User: What is the target, and where does the binder sit?

Advisor: It is a bacterial PemK/MazF family toxin from a type II toxin-antitoxin system. The binder, an 82-residue minibinder, pairs its fourth strand with an exposed target strand and reaches toward the target's N-terminal loop. All structures and binding changes here are computational predictions, not observations.

User: Here is the target: MPLKFQPKAGSVVICDFHGFVAPEMVKKRPVVVIAKHKHNSGLVTVVPLSTTHPNPVASYHHKLKENPLPDKPKDLVTWAKCDMVVTVSLARLDRYKVAKREYVVPSIPAEELEAIRHCVGIALHIDKNTPSER

And the starting binder: MKKYLISVFEKISEKMAKKIIKRAKELGLYAYVEENVQYNYAKGEIGDVMVIEADESQEKAKKEMIKFLKDLEYDVYIQEEN

Structure prediction before any mutation:
Amino acid sequence: MPLKFQPKAGSVVICDFHGFVAPEMVKKRPVVVIAKHKHNSGLVTVVPLSTTHPNPVASYHHKLKENPLPDKPKDLVTWAKCDMVVTVSLARLDRYKVAKREYVVPSIPAEELEAIRHCVGIALHIDKNTPSER
Amino acid sequence: MKKYLISVFEKISEKMAKKIIKRAKELGLYAYVEENVQYNYAKGEIGDVMVIEADESQEKAKKEMIKFLKDLEYDVYIQEEN
């Protein structure tokens, strides 16, 4: 069931990327919400999660300390692909159904959220600690 | 420490809200009504939403609160917070 309001930053939800074009994300994927949109409550900015090992591992990839999904092993190696940052409609977002009439939105620790936001900055060439490559 | 916000996004009468708050207090949980929440974005619905807080040390109380709400035939939404 689609989300009815903006999830908080650090929330983990399922995003349906239907209609995107490869090599964009094109399937349902877990994402981390990194920002609510202040002026349009129908929008949030997200970073996709993937278990695919990046090749090569770049400065804008963040390896999570634990997989945040309630039904996955904690040690399942999971990457935030911060270069794939995108603002999406809440209509693309769903919660995890964990039981009948019971829906959950997991959350990552604040330090992981900060690390992901930092890696987004690297991908956008706005990080103070990363030399400009342009 | 993880916290949990347990929410119901359906319209709840004042009488039912009092019943839910009473049950939450019996379980040692903090409950309140959050006003002016947009809870149905597609339909543009804005209203007051019942919220019950629990932390990870209150797991038994959390489960009992969720069961109480499900027995009332509500869909129960749990938001984790760090």

What do Y39Q and Y77F do? Binder loop residue Tyr39 grazes target Lys4, while Tyr77, on the fourth strand, rests against target Met1, Arg95 and Tyr103.

Advisor: This candidate is expected to be a stronger binder and becomes the running best. Both new residues keep the same neighbors, so contacts don't explain the gain. The ring at 77 apparently needs no hydroxyl, but neither mutation can take sole credit.

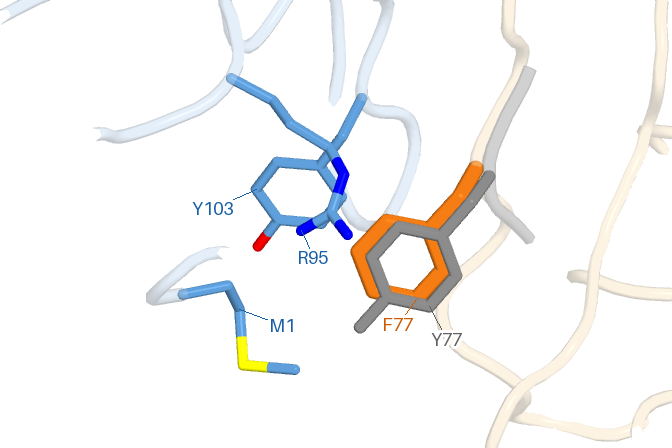
Y77F beside target Met1, Arg95 and Tyr103; close-ups show old side chains gray, new ones orange and target residues blue. These views use one predicted model apiece and draw its polar contacts as dashes; the text counts only contacts that most of the models share.

User: What about F9Y with Y41F? In the binder's loops, Phe9 touches target Phe5, and Tyr41 touches target Lys4, Ser41 and Leu90.

Advisor: The predicted effect is neutral, so the running best stands. Tyr9 still meets Phe5, and Phe41 keeps Ser41 and Leu90 but loses Lys4. Retaining both rings probably preserves most of the packing.

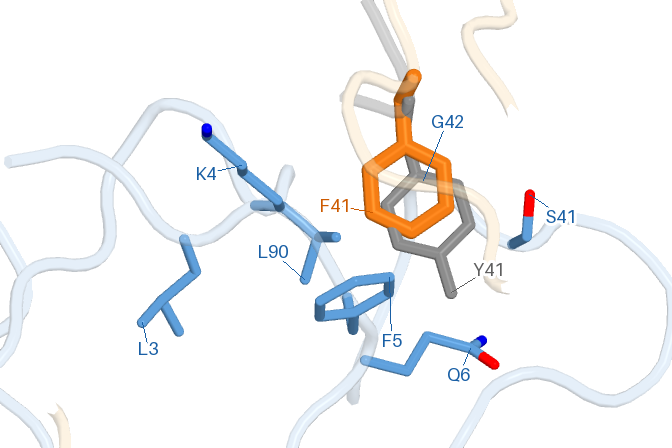
Y41F with target Lys4, Ser41 and Leu90.

User: And Y74L with D75E, in the loop before the fourth strand? Tyr74 brushes target Arg101; Asp75 forms a salt bridge with it and lies against target Tyr103.

Advisor: The pair is expected to reduce affinity sharply and is dropped. Leu74 still brushes Arg101, while Glu75 keeps the bridge and hydrogen-bonds to Tyr103. However, binder Lys70 loses its packing against Arg101, and binder Gln79 its hydrogen bond to target Ser11. The longer acid or the missing ring may disturb the strand's approach.

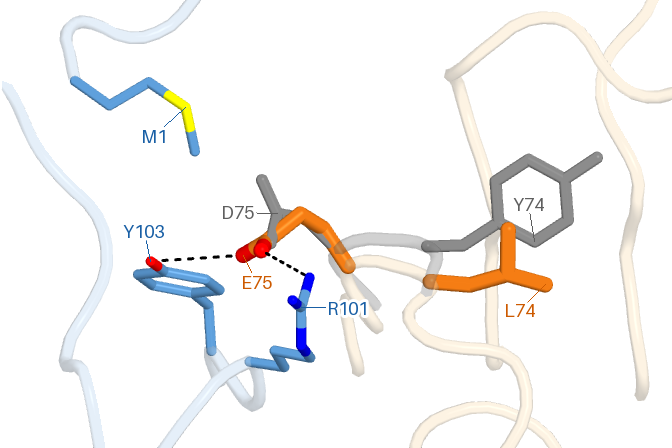
D75E and Y74L near target Arg101 and Tyr103.

User: How do Q38I and E80P fare? Binder loop residue Gln38 skims target Lys4, Phe5 and Ser41. Strand residue Glu80 contacts target Val104 and Pro106 and pairs backbones with Val105.

Advisor: The predicted effect is strongly negative, with no reliable binding arrangement, so neither is kept. Proline lacks the amide hydrogen used in strand pairing, making it a plausible culprit, though Ile38 may contribute.

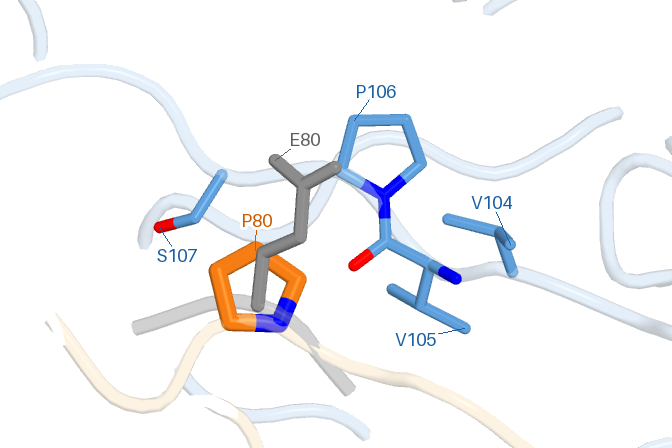
E80P overlaid on the earlier design's pose, with target Val104, Val105, Pro106 and Ser107.

User: Consider I66L, Y74F and I78L. Ile66, in the binder's second helix, touches target Glu102, and Tyr74 brushes target Arg101. Ile78 contacts target Glu102 and Val104 while pairing backbones with Tyr103 and Val105.

Advisor: This candidate is expected to be a much weaker binder and is set aside. Its placement is too uncertain to read contacts. Isoleucine's branching near the backbone suits strands, so Leu78 might loosen the pairing, but the three effects can't be separated.

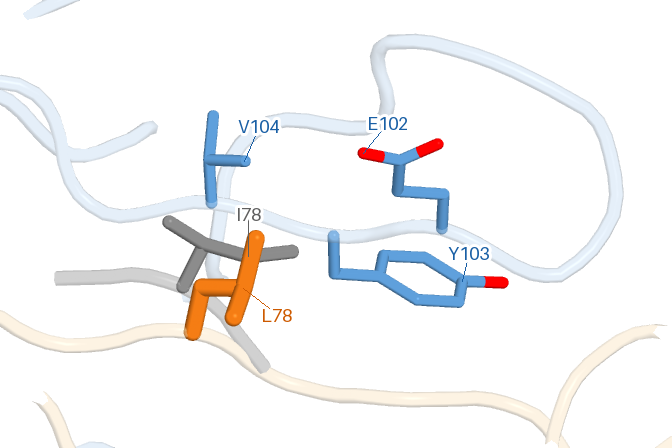
I78L beside target Glu102, Tyr103 and Val104.

User: What about Q38E alone? Gln38 has only glancing contact with target Lys4, Phe5 and Ser41.

Advisor: It is expected to enhance affinity greatly, and joins the running best. Glu38 merely skims Phe5 and Ser41, but binder Tyr41 gains a backbone hydrogen bond with Lys4. A negative charge may suit this lysine-rich target surface, although Glu38 shows no salt bridge.

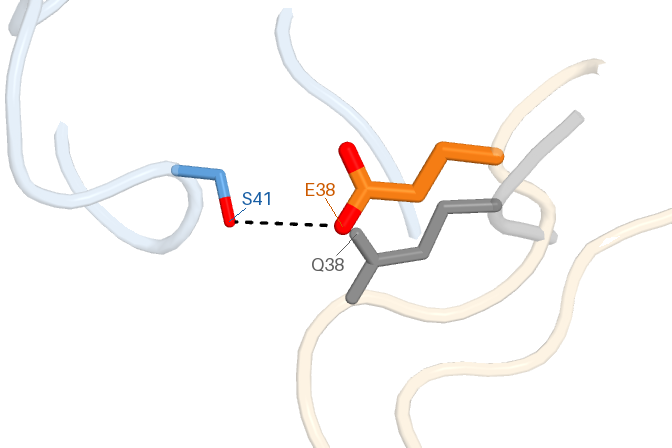
Q38E near target Ser41.

User: And I66V, shortening the helix residue that touches target Glu102?

Advisor: That is expected to hurt, so Ile66 stays. Val66 still reaches Glu102, and binder Glu80 gains contact with target Val104, leaving no obvious contact-based explanation. Valine may fill the space less well or destabilize the helix.

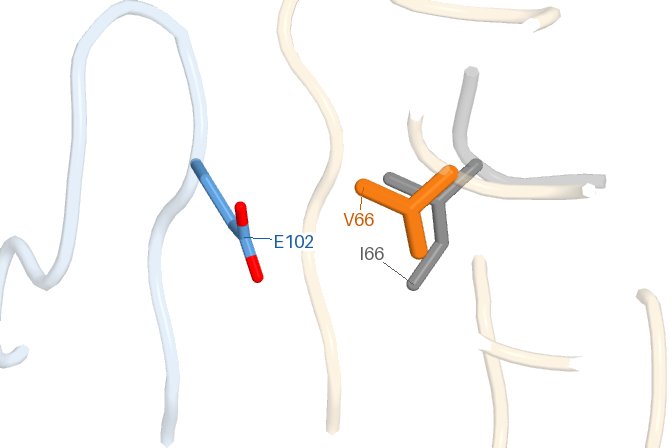
I66V beside target Glu102.

User: What of M16Q with Q39Y? Met16, in the binder's first helix, has no lasting target contact, and Gln39 grazes target Lys4 and Phe5.

Advisor: A large reduction in affinity is expected, and both are discarded. Gln16 stays off the interface and Tyr39 grazes the same residues, so contacts don't account for it. Replacing methionine with a polar residue might weaken the binder's own fold.

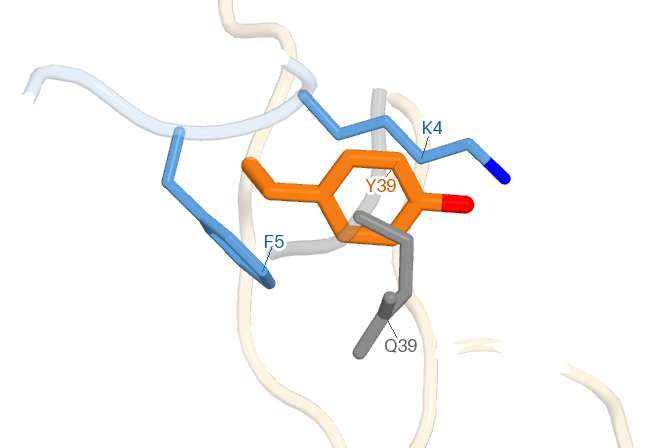
Q39Y near target Lys4 and Phe5.

User: How about V76S and N82L? Strand residue Val76 pairs backbones with target Arg101 and Tyr103. Terminal Asn82 hydrogen-bonds to target Ser107's backbone and touches Ile108 and Pro109.

Advisor: Together they are expected to hurt badly, and are not adopted. No dependable pose emerges. Serine favors strands less than valine, and leucine's side chain cannot hydrogen-bond, so either end of the pairing could fray.

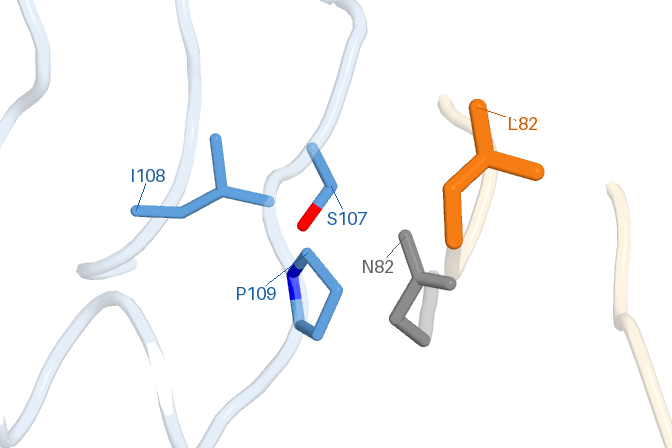
N82L superimposed on the earlier design's pose, with target Ser107, Ile108 and Pro109.

User: What happens with S7G, I12V and Q39Y? Ser7, on the binder's first strand, and loop residue Ile12 make no persistent target contact. Gln39 grazes target Lys4 and Phe5.

Advisor: The predicted effect is positive, and all three enter the running best. The binder shifts: Gly7 brushes Phe5, Val12 stays clear, and Tyr39 forms a backbone hydrogen bond to target Arg95. Binder Leu5 now meets Lys4 and Phe5, and binder Phe9 reaches Arg95, while binder Tyr41 leaves Lys4 and target Ser41. Glycine may make room for Phe5. Since Q39Y also appears in a losing candidate, its accompanying mutations evidently matter.

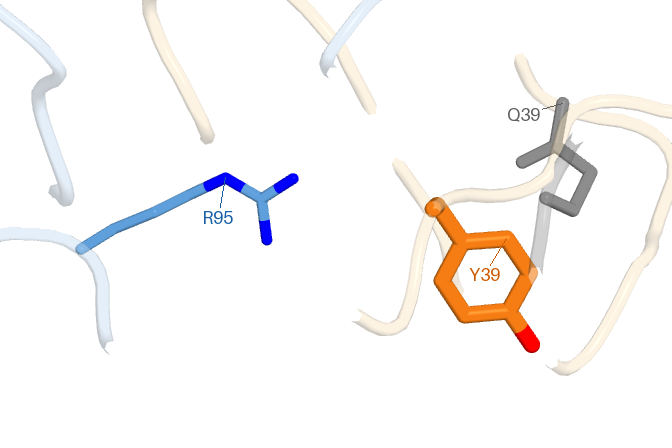
Q39Y beside target Arg95.

User: And F77R? The binder's Phe77 lies against target Arg95 and Tyr103.

Advisor: A far weaker binder is expected, so Phe77 remains. The complex has no trustworthy modelled arrangement. Arginine removes the aromatic ring and would put a positive charge beside Arg95, both likely costly.

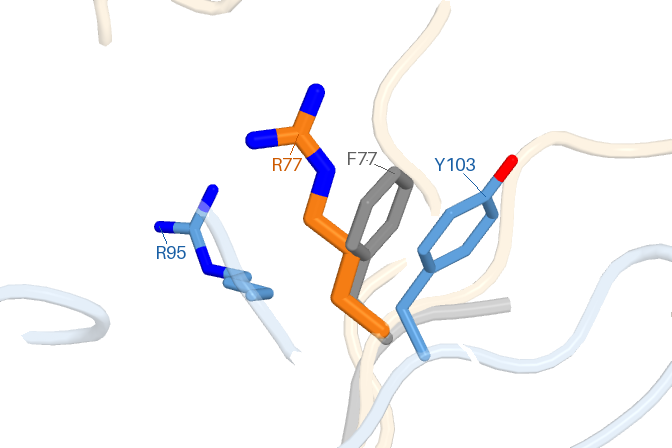
F77R overlaid on the earlier design's pose, with target Arg95 and Tyr103.

User: What about combining F9Y and D75E? Phe9 now contacts target Phe5 and Arg95; Asp75 bridges to target Arg101 and touches Tyr103.

Advisor: The predicted effect is heavily negative, and the running best holds. Glu75 again keeps the bridge and hydrogen-bonds to Tyr103, but the pose moves and Tyr9 loses Arg95. Despite gains at target Met1 and Ser107, binder Glu38 and Tyr39 lose backbone hydrogen bonds to target Gln6 and Arg95. D75E features in two poor candidates, suggesting the shorter acid fits better, though neither isolates it.

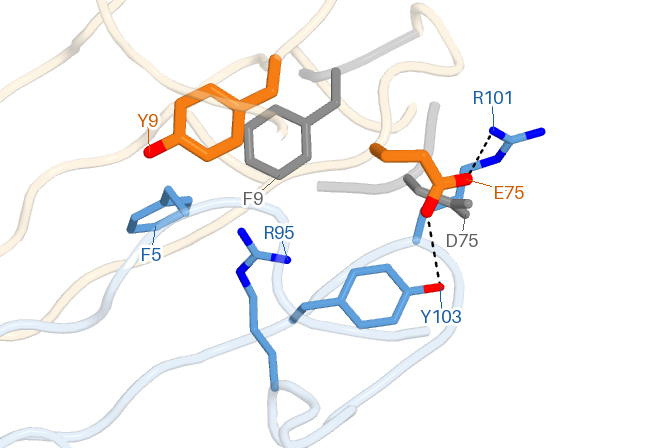
D75E and F9Y with target Phe5, Arg95, Arg101 and Tyr103.

User: What does E53H do? Glu53, on the binder's third strand, only just reaches target Lys4.

Advisor: Affinity is expected to stay about the same, and Glu53 is retained. Histidine makes equally faint contact, so this charge probably contributes little.

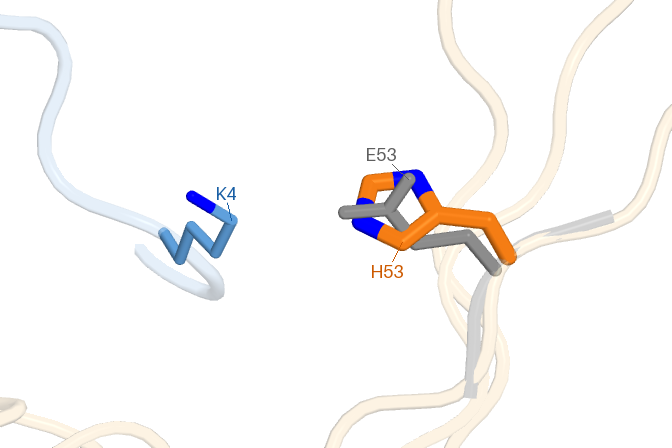
E53H near target Lys4.

User: And L5M with Y41F? Leu5, on the first strand, touches target Lys4 and Phe5. Tyr41 now nestles among target Pro7, Leu90, Leu93, Asp94 and Arg95, hydrogen-bonding to Arg95.

Advisor: The pair is expected neither to help nor to hurt, and isn't carried forward. Met5 keeps both contacts. Phe41 loses Leu90 and the hydrogen bond but gains target Val13, suggesting the ring matters more than its hydroxyl.

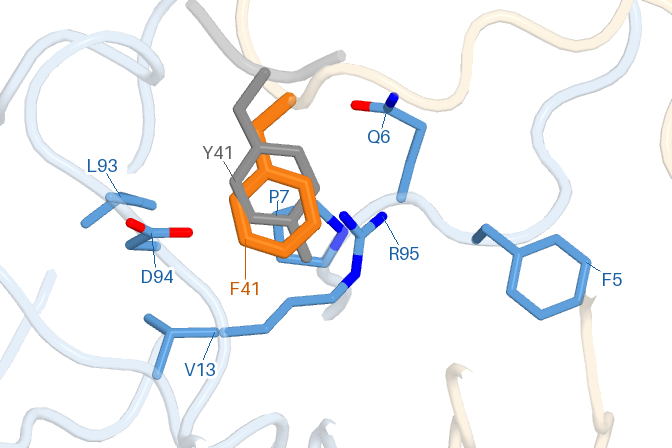
Y41F among target Pro7, Val13, Leu93, Asp94 and Arg95.

User: How does F77W fare, enlarging the ring that meets target Arg95 and Tyr103?

Advisor: It is expected to reduce affinity substantially and is rejected. Trp77 keeps Arg95 but trades Tyr103 for target Phe5. Binder Phe9 makes the opposite trade, and despite other new contacts, Leu5 loses target Lys4 and Glu38 its bond to target Gln6. The larger ring seems to crowd this aromatic cluster.

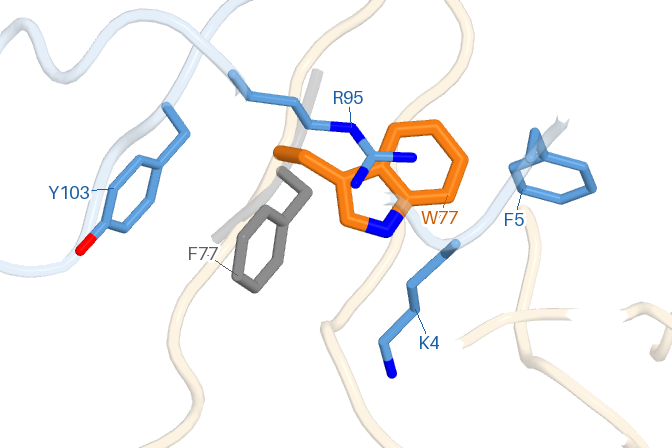
F77W with target Phe5, Arg95 and Tyr103.

User: What about F9Y, E38P and E81V? Phe9 touches target Phe5 and Arg95, Glu38 has a backbone hydrogen bond to target Gln6, and strand residue Glu81 forms a salt bridge with target Lys8.

Advisor: The combination is expected to hurt severely and goes no further. Its docking is too uncertain to interpret. Proline could distort the loop, and valine cannot form the salt bridge, but individual blame is unclear.

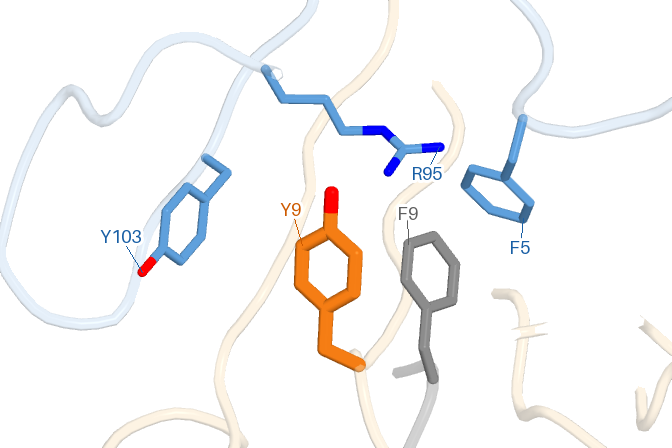
F9Y placed on the earlier design's pose, with target Phe5, Arg95 and Tyr103.

User: And E73Q? Binder loop residue Glu73 hydrogen-bonds to target Arg101 through its backbone.

Advisor: The predicted effect is negligible, so Glu73 stays. Gln73 keeps that bond and adds another to Arg101. A backbone interaction presumably needs no side-chain charge.

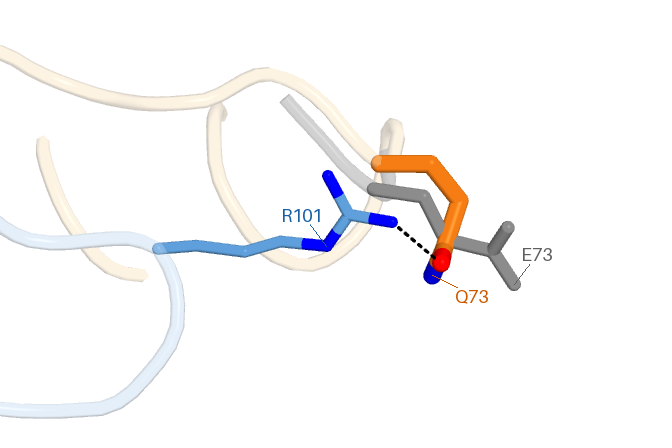
E73Q beside target Arg101.

User: Which design is best overall, and what does this target want?

Advisor: The best carries S7G, I12V, Q38E and Y77F, with Tyr39 restored. It is expected to be a much stronger binder than the start, with a confidently modelled interface.

Its sequence: MKKYLIGVFEKVSEKMAKKIIKRAKELGLYAYVEENVEYNYAKGEIGDVMVIEADESQEKAKKEMIKFLKDLEYDVFIQEEN

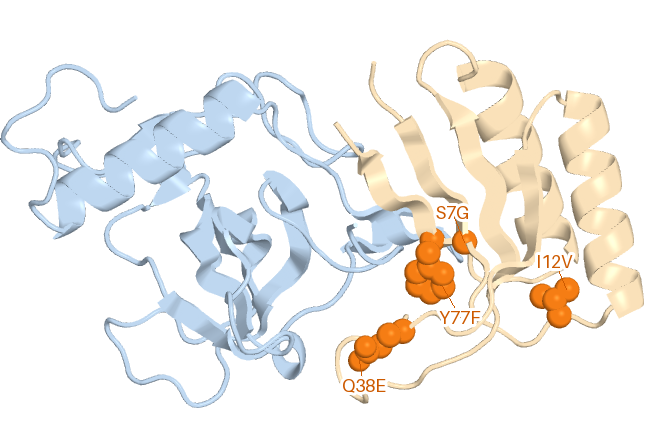
The final complex, target pale blue and binder pale orange, with side chains differing from the start as orange spheres.

Advisor: The predictions favor an intact strand pairing, with binder Val76, Ile78 and Glu80 along target Arg101 to Val105, polar Asn82 at the end and Ile66 alongside. Acids meet the target's positive residues: Asp75 at Arg101, Glu81 at Lys8 and Glu34 at Lys4. Glu38 gives the clearest single gain, while charge at binder positions 53 and 73 seems dispensable.

They also favor a phenylalanine-sized ring at 77 against target Arg95 and Tyr103, an aromatic at 41 near target Pro7 and Leu93, and hydrophobic Leu5 and Phe9 against target Phe5, with Gly7 nearby.

The predictions argue against arginine or tryptophan at 77 and valine at 66. On the weaker evidence of combined mutations, they also discourage proline at 38 or 80, glutamate at 75, glutamine at 16, and replacing Tyr74 or the branched strand residues at 76 and 78.